# Side-chain changes in a minibinder against an actinomycete DNA lyase

This site posed the problem of burying nonpolar surface among charged and polar groups, which give up water at a cost unless they find new partners. The target was a DNA-(apurinic or apyrimidinic site) lyase from Actinomycetota, and the binder was a 76-residue miniprotein. All structures, and the effect of every change, were inferred from computational predictions rather than measured.

Target sequence: MPEGHVIHRAARLHSARFGGETVRAWSPQGRFSEGAARVDGTVLERAEARGKHLFYTWSSGDILHVHLGLFGKFKIFATDPPEPSEATRLAIAASTGTLYLAGATIVELIDPDSREAVEARLGPDPLAPRPGDAERFATLLSRRSVAIGSALLDQRAIAGVGNVYRAELLFLAGIDPATPAKVVDEAQSEALWELAREHLAVGERSGRIVTVDPDEVGADSRTSLRRAERLYVYHRDGEGCRRCGTEISRGELGGRGIWWCSRCQS

Starting binder: SDLFLYIPEDLKIKLGLIISGIYTFGFSKDEEKLFKELKEVLEEIKNKDVKEEIVEEVYFVAKDEEFKKRLLEVIK

Computed backbone of the complex, before any changes:
Amino acid sequence: MPEGHVIHRAARLHSARFGGETVRAWSPQGRFSEGAARVDGTVLERAEARGKHLFYTWSSGDILHVHLGLFGKFKIFATDPPEPSEATRLAIAASTGTLYLAGATIVELIDPDSREAVEARLGPDPLAPRPGDAERFATLLSRRSVAIGSALLDQRAIAGVGNVYRAELLFLAGIDPATPAKVVDEAQSEALWELAREHLAVGERSGRIVTVDPDEVGADSRTSLRRAERLYVYHRDGEGCRRCGTEISRGELGGRGIWWCSRCQS
Amino acid sequence: SDLFLYIPEDLKIKLGLIISGIYTFGFSKDEEKLFKELKEVLEEIKNKDVKEEIVEEVYFVAKDEEFKKRLLEVIK
């Protein structure tokens, strides 16, 4: 599942490759042909991320809103792009390369008011922080009686955290996922915010979620971690906790699976 | 992150189309067709965790409360 780290990485990389470029745009599958035609022959000014949402600003004044969901995928080709599949919702081509977008839940053109409305519903974004966001996050948690594990999935409380990061961040913070959010004190909220800032930034730089400290598994660096070594708890139920050996627990919070170490997160 | 590694690419493409359609149509006349297609695809998926993640994504995008109720019954 793409979480905020991949979305922010896409925004940065797409701005770098296509920013300032005139594009050809079309919809190979046809379900976005009218929208593609509006931006065809115009300049992509920039791509920006807020939580799990992408916004592409075009010289036409249009804003392309993308939400990848579970199956959304970008493919980028510097040269000689293959024929786009029939599932490709949007293709753009510039002198700097070609991008195909398939499988995304949302691909639509919106106006600035609609963009503002989307952004207004989002909590603080660890990858686009503003002054006071740590305090705002703590305040938002203090008002929630639901479990912290449920609150961290709520994009109104924190933007860009999904099911993998909620489990990993709660492990790193030593917080029981069933703890009511309002009981999580200010110091714990601040620590959780700083862990989100740190680990989502690592994910943005690498393009994948890696929360494990390499030293704890005898690896030289995060890049040398094998796939099975990258996470502390997520989908590791039945395995031993990397820090204490206790069997990783599994449950459900906020309608989704959650994993934790009962000893480390007591 | 690796939960979907073993799902065939054509199945991922089909799921993406179904989920995008559910978002786009909401209360549309095509909703019953999309629900039937989703149910058929989910029957091809044996891993319960994969099914739960897909159902959660559909629940996120669906706007109709009756559709959401039917969806939760599929994963029983």
């Amino acid at each position: 599942m793409p979480e905020g780290h991949v979305i922010h990485r896409a925004a940065r990389l797409h701005s770098a490759r296509f920013g300032g470029e005139t594009v050809r745009a079309w919809s190979p599958q046809g379900r976005f042909s009218e929208g593609a035609a509006r931006v065809d022959g115009t300049v992509l000014e920039r791509a920006e991320a807020r939580g799990k949402h992408l916004f592409y600003t075009w010289s036409s004044g249009d804003i392309l809103h993308v939400h990848l969901g579970l199956f959304g995928k970008f493919k980028i080709f510097a040269t000689d792009p293959p024929e786009p599949s029939e599932a490709t919702r949007l293709a753009i081509a510039a002198s700097t390369g070609t991008l195909y977008l398939a499988g995304a839940t949302i691909v639509e053109l919106i106006d600035p008011d609609s963009r503002e409305a989307v952004e207004a519903r989002l909590g603080p974004d660890p990858l686009a922080p503003r002054p006071g966001d740590a305090e705002r996050f703590a305040t938002l948690l203090s008002r929630r009686s639901v479990a912290i594990g449920s609150a961290l999935l709520d994009q109104r409380a924190i933007a860009g955290v999904g099911n993998v990061y909620r489990a990993e961040l709660l492990f790193l913070a030593g917080i029981d996922p069933a703890t009511p959010a309002k009981v999580v004190d200010e110091a714990q909220s601040e620590a959780l915010w700083e862990l989100a800032r740190e680990h989502l930034a690592v994910g943005e730089r690498s393009g994948r979620i890696v929360t494990v400290d390499p030293d704890e598994v005898g690896a030289d660096s995060r890049t040398s971690l094998r796939r099975a070594e990258r996470l502390y708890v997520y989908h590791r139920d039945g395995e031993g906790c990397r820090r204490c050996g206790t069997e990783i627990s599994r449950g459900e919070l906020g309608g989704r699976g959650i994993w934790w170490c009962s000893r480390c997160q007591s | 992150s690796d939960l979907f590694l073993y799902i065939p690419e054509d199945l991922k493409i089909k799921l993406g189309l179904i989920i995008s359609g559910i978002y786009t149509f909401g209360f549309s006349k095509d909703e019953e067709k999309l629900f039937k297609e989703l149910k058929e695809v989910l029957e091809e998926i044996k891993n319960k965790d994969v099914k739960e993640e897909i159902v959660e994504e559909v629940y996120f995008v669906a706007k109709d409360e009756e559709f959401k109720k039917r969806l939760l019954e599929v994963i029983k």

Each mutant was made from the best design so far, the incumbent, and compared with it.

## Where helices 1 and 3 met the target

The first mutant changed Gly16 to Asn in binder helix 1 and, in simulations of the complex, bound far more favorably than the starting design. Glycine had only grazed target Phe71 and Gly103, whereas asparagine also lightly reached Arg89, Ala104 and Thr105. The binder shifted, forming salt bridges from its Lys48 to target Glu252 and from its Glu53 to target Arg256, while losing some packing on Phe71. The benefit may have come from this reseating as much as from the amide itself. Asn16 was carried forward.

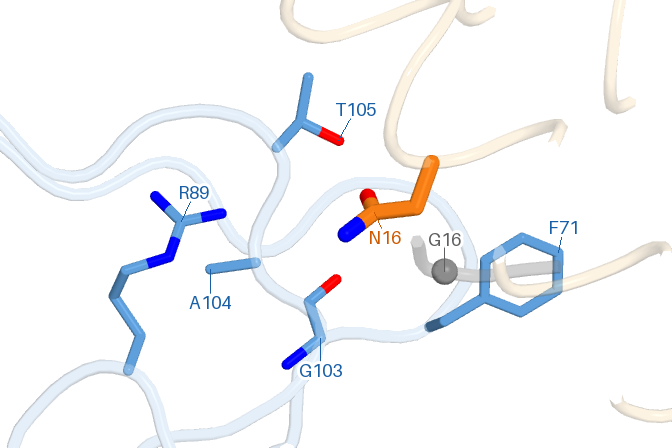
Gly16 to Asn near target Phe71, Gly103 and Thr105, with the old side chain gray, the new one orange and target residues blue. Each close-up shows one of several predicted models, with close polar atoms joined by dashes; a bond that most other predictions lack is treated as absent in the text.

With Asp49 changed to Glu in helix 3, the binder likely ranked below the incumbent. Aspartate had formed a salt bridge with target Arg250. Glutamate, one methylene longer, lost it and only brushed His235, apparently gaining too little in exchange.

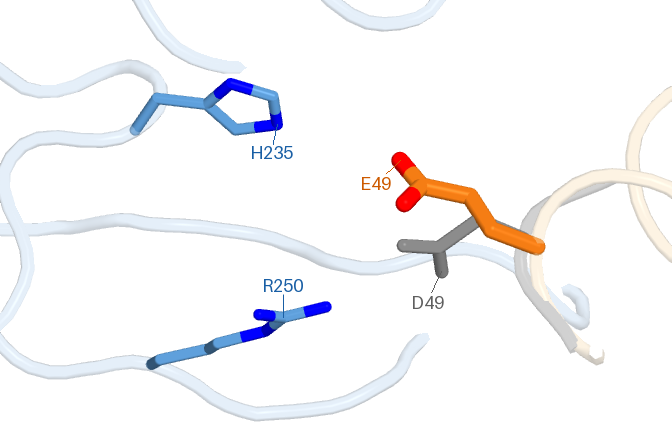
Asp49 to Glu, with target His235 and Arg250.

The complex carrying Asn16 to Asp and Glu57 to Gln was predicted to be much less tight, and no reliable binding mode emerged. Binder Glu57, in helix 3, had hydrogen-bonded to target His67 and Thr105 and lain against Met1, Gly69 and Leu70. One change removed its charge and the other added a charge near target Phe71, so their effects could not be separated.

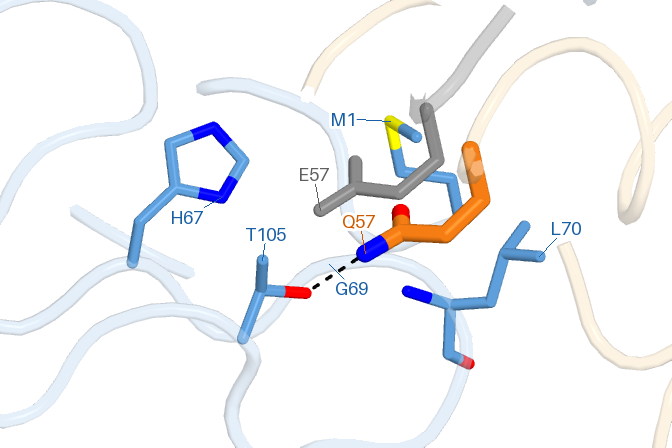
Glu57 to Gln, with target His67, Leu70 and Thr105.

Simulated alone, Glu57 to Ser bound far less favorably than the incumbent, again without a well-defined placement. Serine was probably too short to bridge target His67 and Thr105 or to cover Leu70.

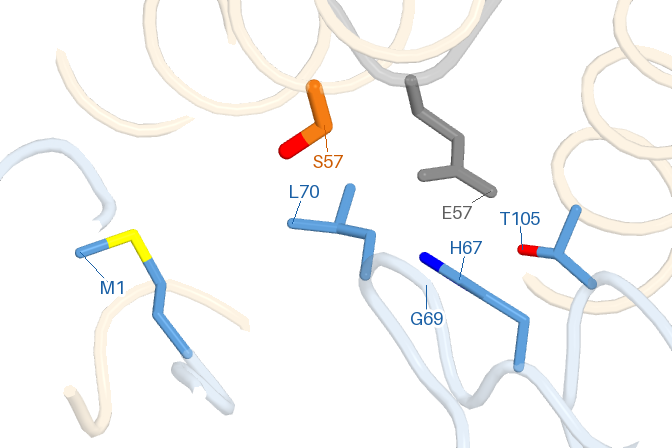
Glu57 to Ser, with target His67, Leu70 and Thr105.

## The charged surroundings of Thr105 and the Phe71 patch

With Ser20 to Glu in helix 1 and Tyr59 to Arg in helix 3, the binder likely ranked above the incumbent. Ser20 had hydrogen-bonded to the backbone of target Thr105. Glutamate rested on that residue and formed salt bridges with Arg31 and Arg89, while binder Asn16 gained a hydrogen bond to the target's Gly103 backbone. Tyr59 had made no lasting contact, and arginine only skimmed target Gly254. The salt bridges were a plausible explanation, although neither change was tested alone. Both were kept.

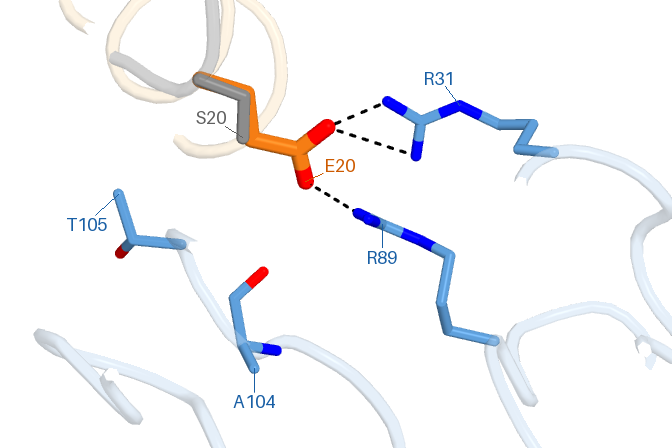
Ser20 to Glu, with target Arg31, Arg89 and Thr105.

Combining Glu20 to Trp with Glu52 to Lys gave a much weaker predicted complex of uncertain geometry. Tryptophan could not reproduce the salt bridges to target Arg31 and Arg89. Binder Glu52, in helix 3, had sat near the like-charged target Glu252, but had also packed against Arg256 and hydrogen-bonded to the Gly257 backbone. Lysine might have eased that repulsion while introducing another with Arg256. Either change could have been responsible.

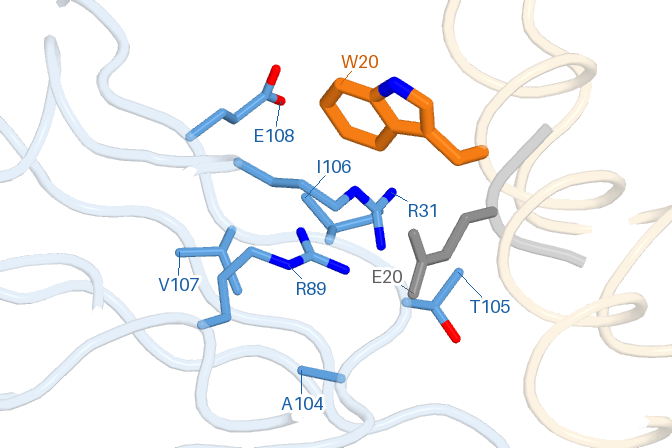
Glu20 to Trp, with target Arg31, Arg89 and Ile106.

In simulations, the mutant with Lys12 to Pro and Glu20 to Ser bound far less favorably and had no dependable orientation. Lys12, in helix 1, had lain against target Phe71. Proline could have distorted the helix, and serine lacked the charge to pair with the two arginines, though earlier incumbents had accommodated it.

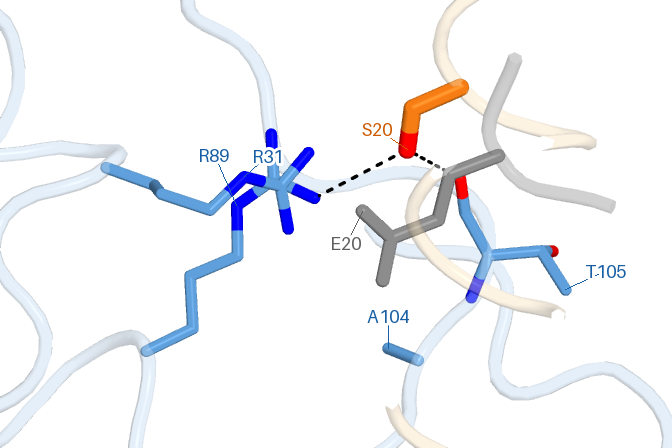
Glu20 to Ser, with target Arg31, Arg89 and Thr105.

With only Lys12 changed to Gln, the binder likely ranked far below the incumbent, and its placement was unresolved. Glutamine suits helices, so distortion alone was unlikely to account for the sensitivity of this position. Lysine's long aliphatic stem or its positive charge may have been needed against the target's Phe71 ring.

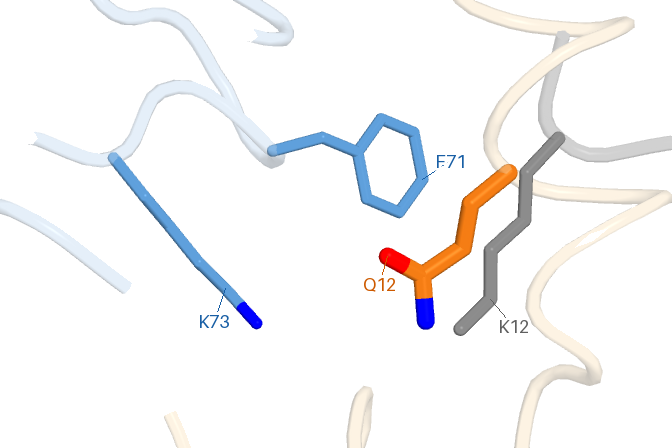
Lys12 to Gln, with target Phe71 and Lys73.

The Ile13 to Phe mutant was predicted to bind about as tightly as the incumbent and was not retained. Neither side chain at this helix 1 position touched the target consistently, so the added ring apparently had nothing to bury against.

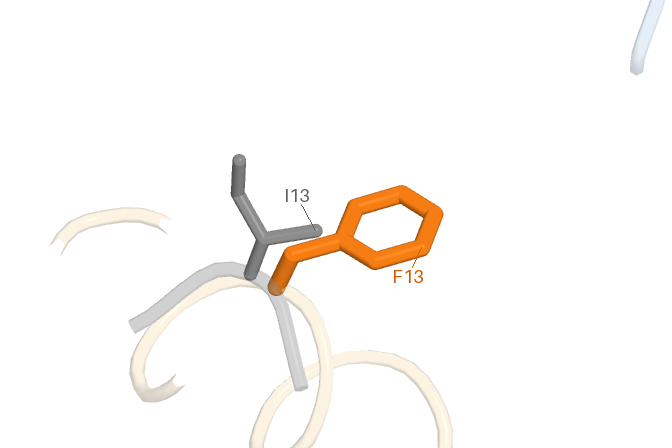
Ile13 to Phe, with no target residue close enough to be drawn.

Tyr23 to Phe in helix 1, together with Asp49 to Gln, gave far less favorable binding in simulations. Phenylalanine still packed against target Ile106 and Glu108 but lacked the hydroxyl that had hydrogen-bonded to Glu108. Neutral Gln49 lost the Arg250 salt bridge and scarcely reached target Gly257. Binder Glu56 and Phe60 also lost packing against target Arg256 and Gln155, respectively. Neither change could be singled out.

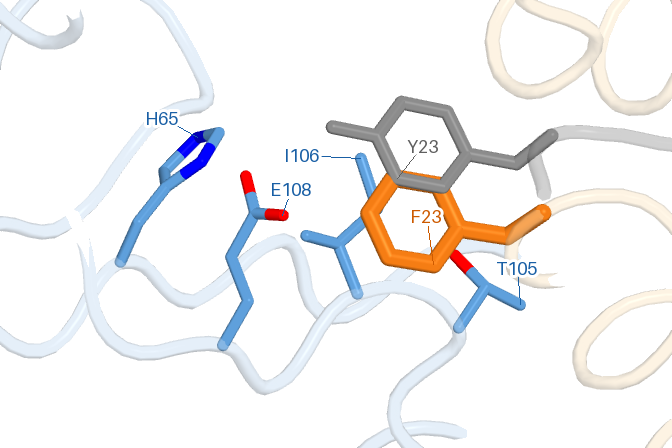
Tyr23 to Phe, with target Ile106 and Glu108.

## The acidic face of helix 3

With Glu53 changed to Ala, the binder likely ranked above the incumbent. Glutamate had formed a salt bridge with target Arg256, whereas alanine made only glancing contact with Met1, Leu70 and Arg256. These contacts did not explain the gain. Binder Glu56 also paired with Arg256, so a second carboxylate may not have repaid the cost of shedding its water. Ala53 was carried forward.

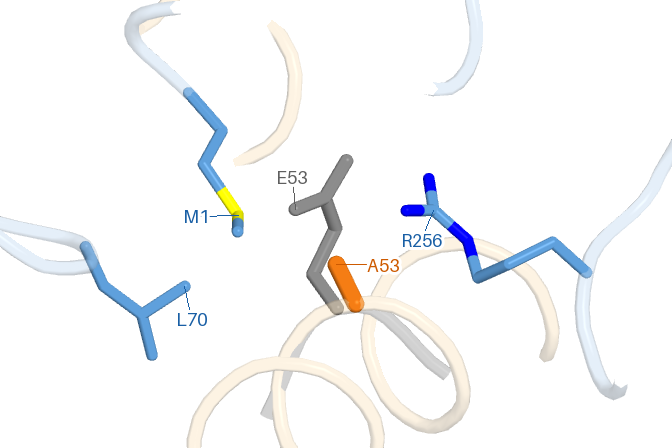
Glu53 to Ala, with target Met1, Leu70 and Arg256.

The Glu57 to Asp complex was predicted to be far less tight, with no trustworthy arrangement of the chains. Aspartate kept the charge but presumably lacked the reach to hydrogen-bond to both target His67 and Thr105. As with serine, shortening this side chain was poorly tolerated.

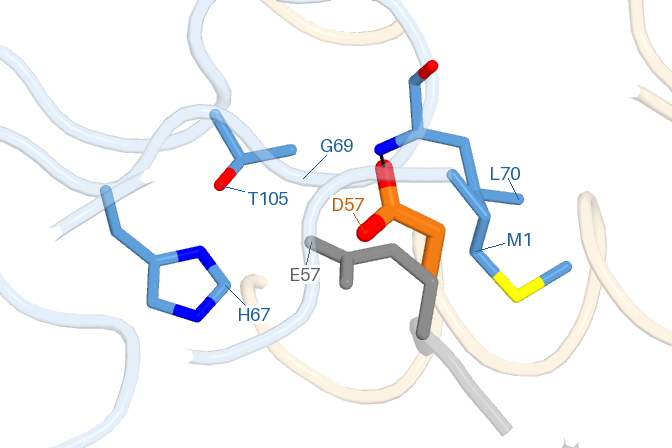
Glu57 to Asp, with target His67, Leu70 and Thr105.

In simulations, Glu56 to Asn bound much less favorably than the incumbent. Asparagine still packed against target Arg256 but could not replace the salt bridge. With Ala53 in place, Glu56 had been that arginine's only salt-bridge partner on the binder, which probably made the loss costly.

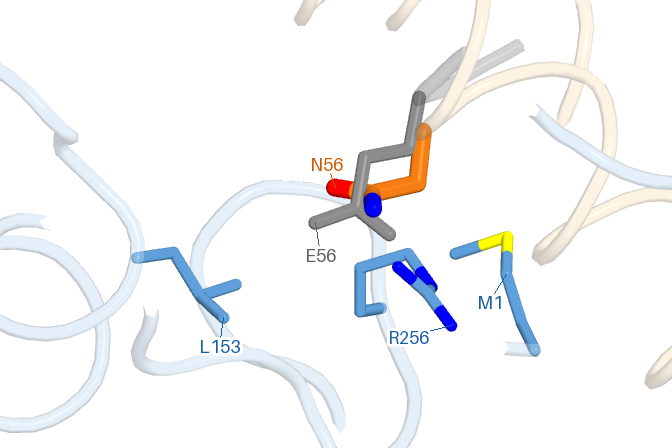
Glu56 to Asn, with target Leu153 and Arg256.

When Asp49 to Glu was introduced into this later background, the binder likely ranked alongside the incumbent. The salt bridge to target Arg250 was lost as before, but glutamate now hydrogen-bonded to His235 and packed against it and Trp259. These contacts seemed to offset the loss, as the earlier light touch had not. Asp49 stayed.

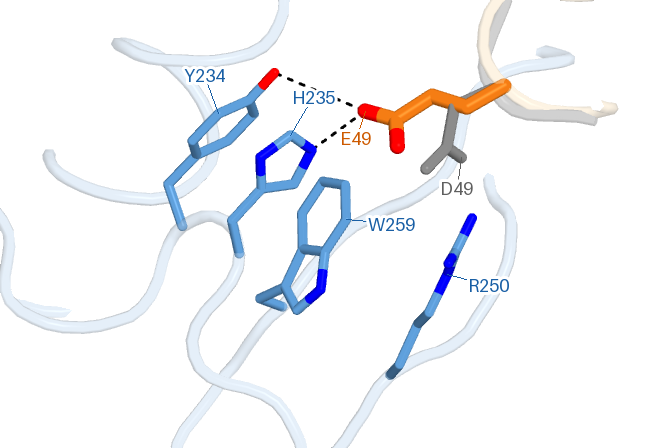
Asp49 to Glu, with target His235, Arg250 and Trp259.

## Helix 1 over Phe71

The Leu15 to Ile complex was predicted to be about as tight as the incumbent's. Both isomers packed against target Phe71, suggesting that nonpolar bulk mattered more than branching. Leucine was retained.

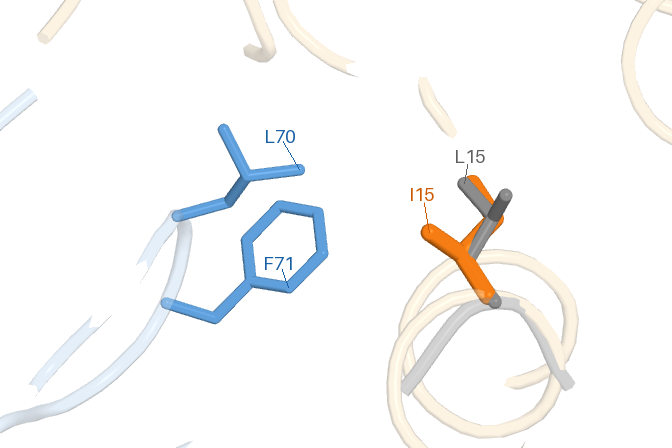
Leu15 to Ile, with target Leu70 and Phe71.

Leu15 to Asn combined with Asn16 to Gly bound far less favorably in simulations, and the binder could not be placed with confidence. Both original residues had packed against target Phe71, and Asn16 had also hydrogen-bonded to the Gly103 backbone. The mutant replaced a nonpolar contact with an amide and undid the Asn16 change, and either could have contributed.

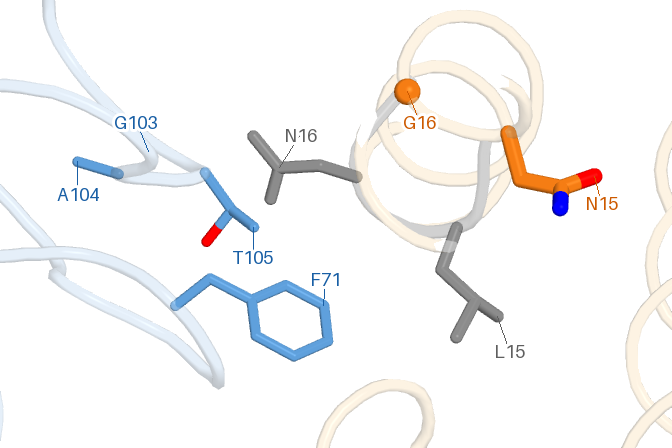
Leu15 to Asn and Asn16 to Gly, laid onto the earlier design's pose, with target Phe71 and Gly103.

## The interface as a whole

The best design carried Gly16 to Asn, Ser20 to Glu, Glu53 to Ala and Tyr59 to Arg. Its interface was confidently modelled, and it was predicted to bind far more favorably than the starting design.

Final binder: SDLFLYIPEDLKIKLNLIIEGIYTFGFSKDEEKLFKELKEVLEEIKNKDVKEAIVEEVRFVAKDEEFKKRLLEVIK

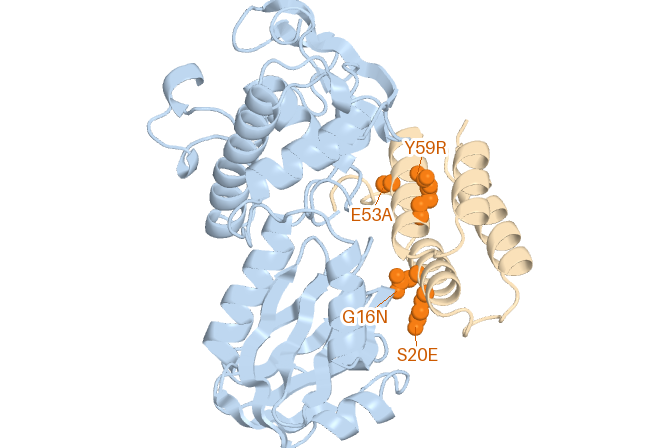
The final complex, with the target pale blue, the binder pale orange and side chains that differ from the start as orange spheres.

The predictions favored covering target Phe71 with binder Lys12, leucine or isoleucine at 15, and Asn16, which also bonded to the target's Gly103 backbone. They favored a full-length glutamate at binder position 57 for target His67 and Thr105, and another at 56 for Arg256. Binder Asp49 suited target Arg250, although glutamate was tolerated when it engaged His235 and Trp259. Support for binder Glu20 facing target Arg31 and Arg89, and for Tyr23 facing Glu108, came only from paired changes.

The predictions argued against shortening Glu57, replacing Glu56 with a shorter neutral residue, or substituting glutamine for Lys12, and added bulk at position 13 offered nothing. Although the site was rich in arginine, a salt bridge was not always an asset: at binder position 53, the predictions preferred a small, neutral alanine.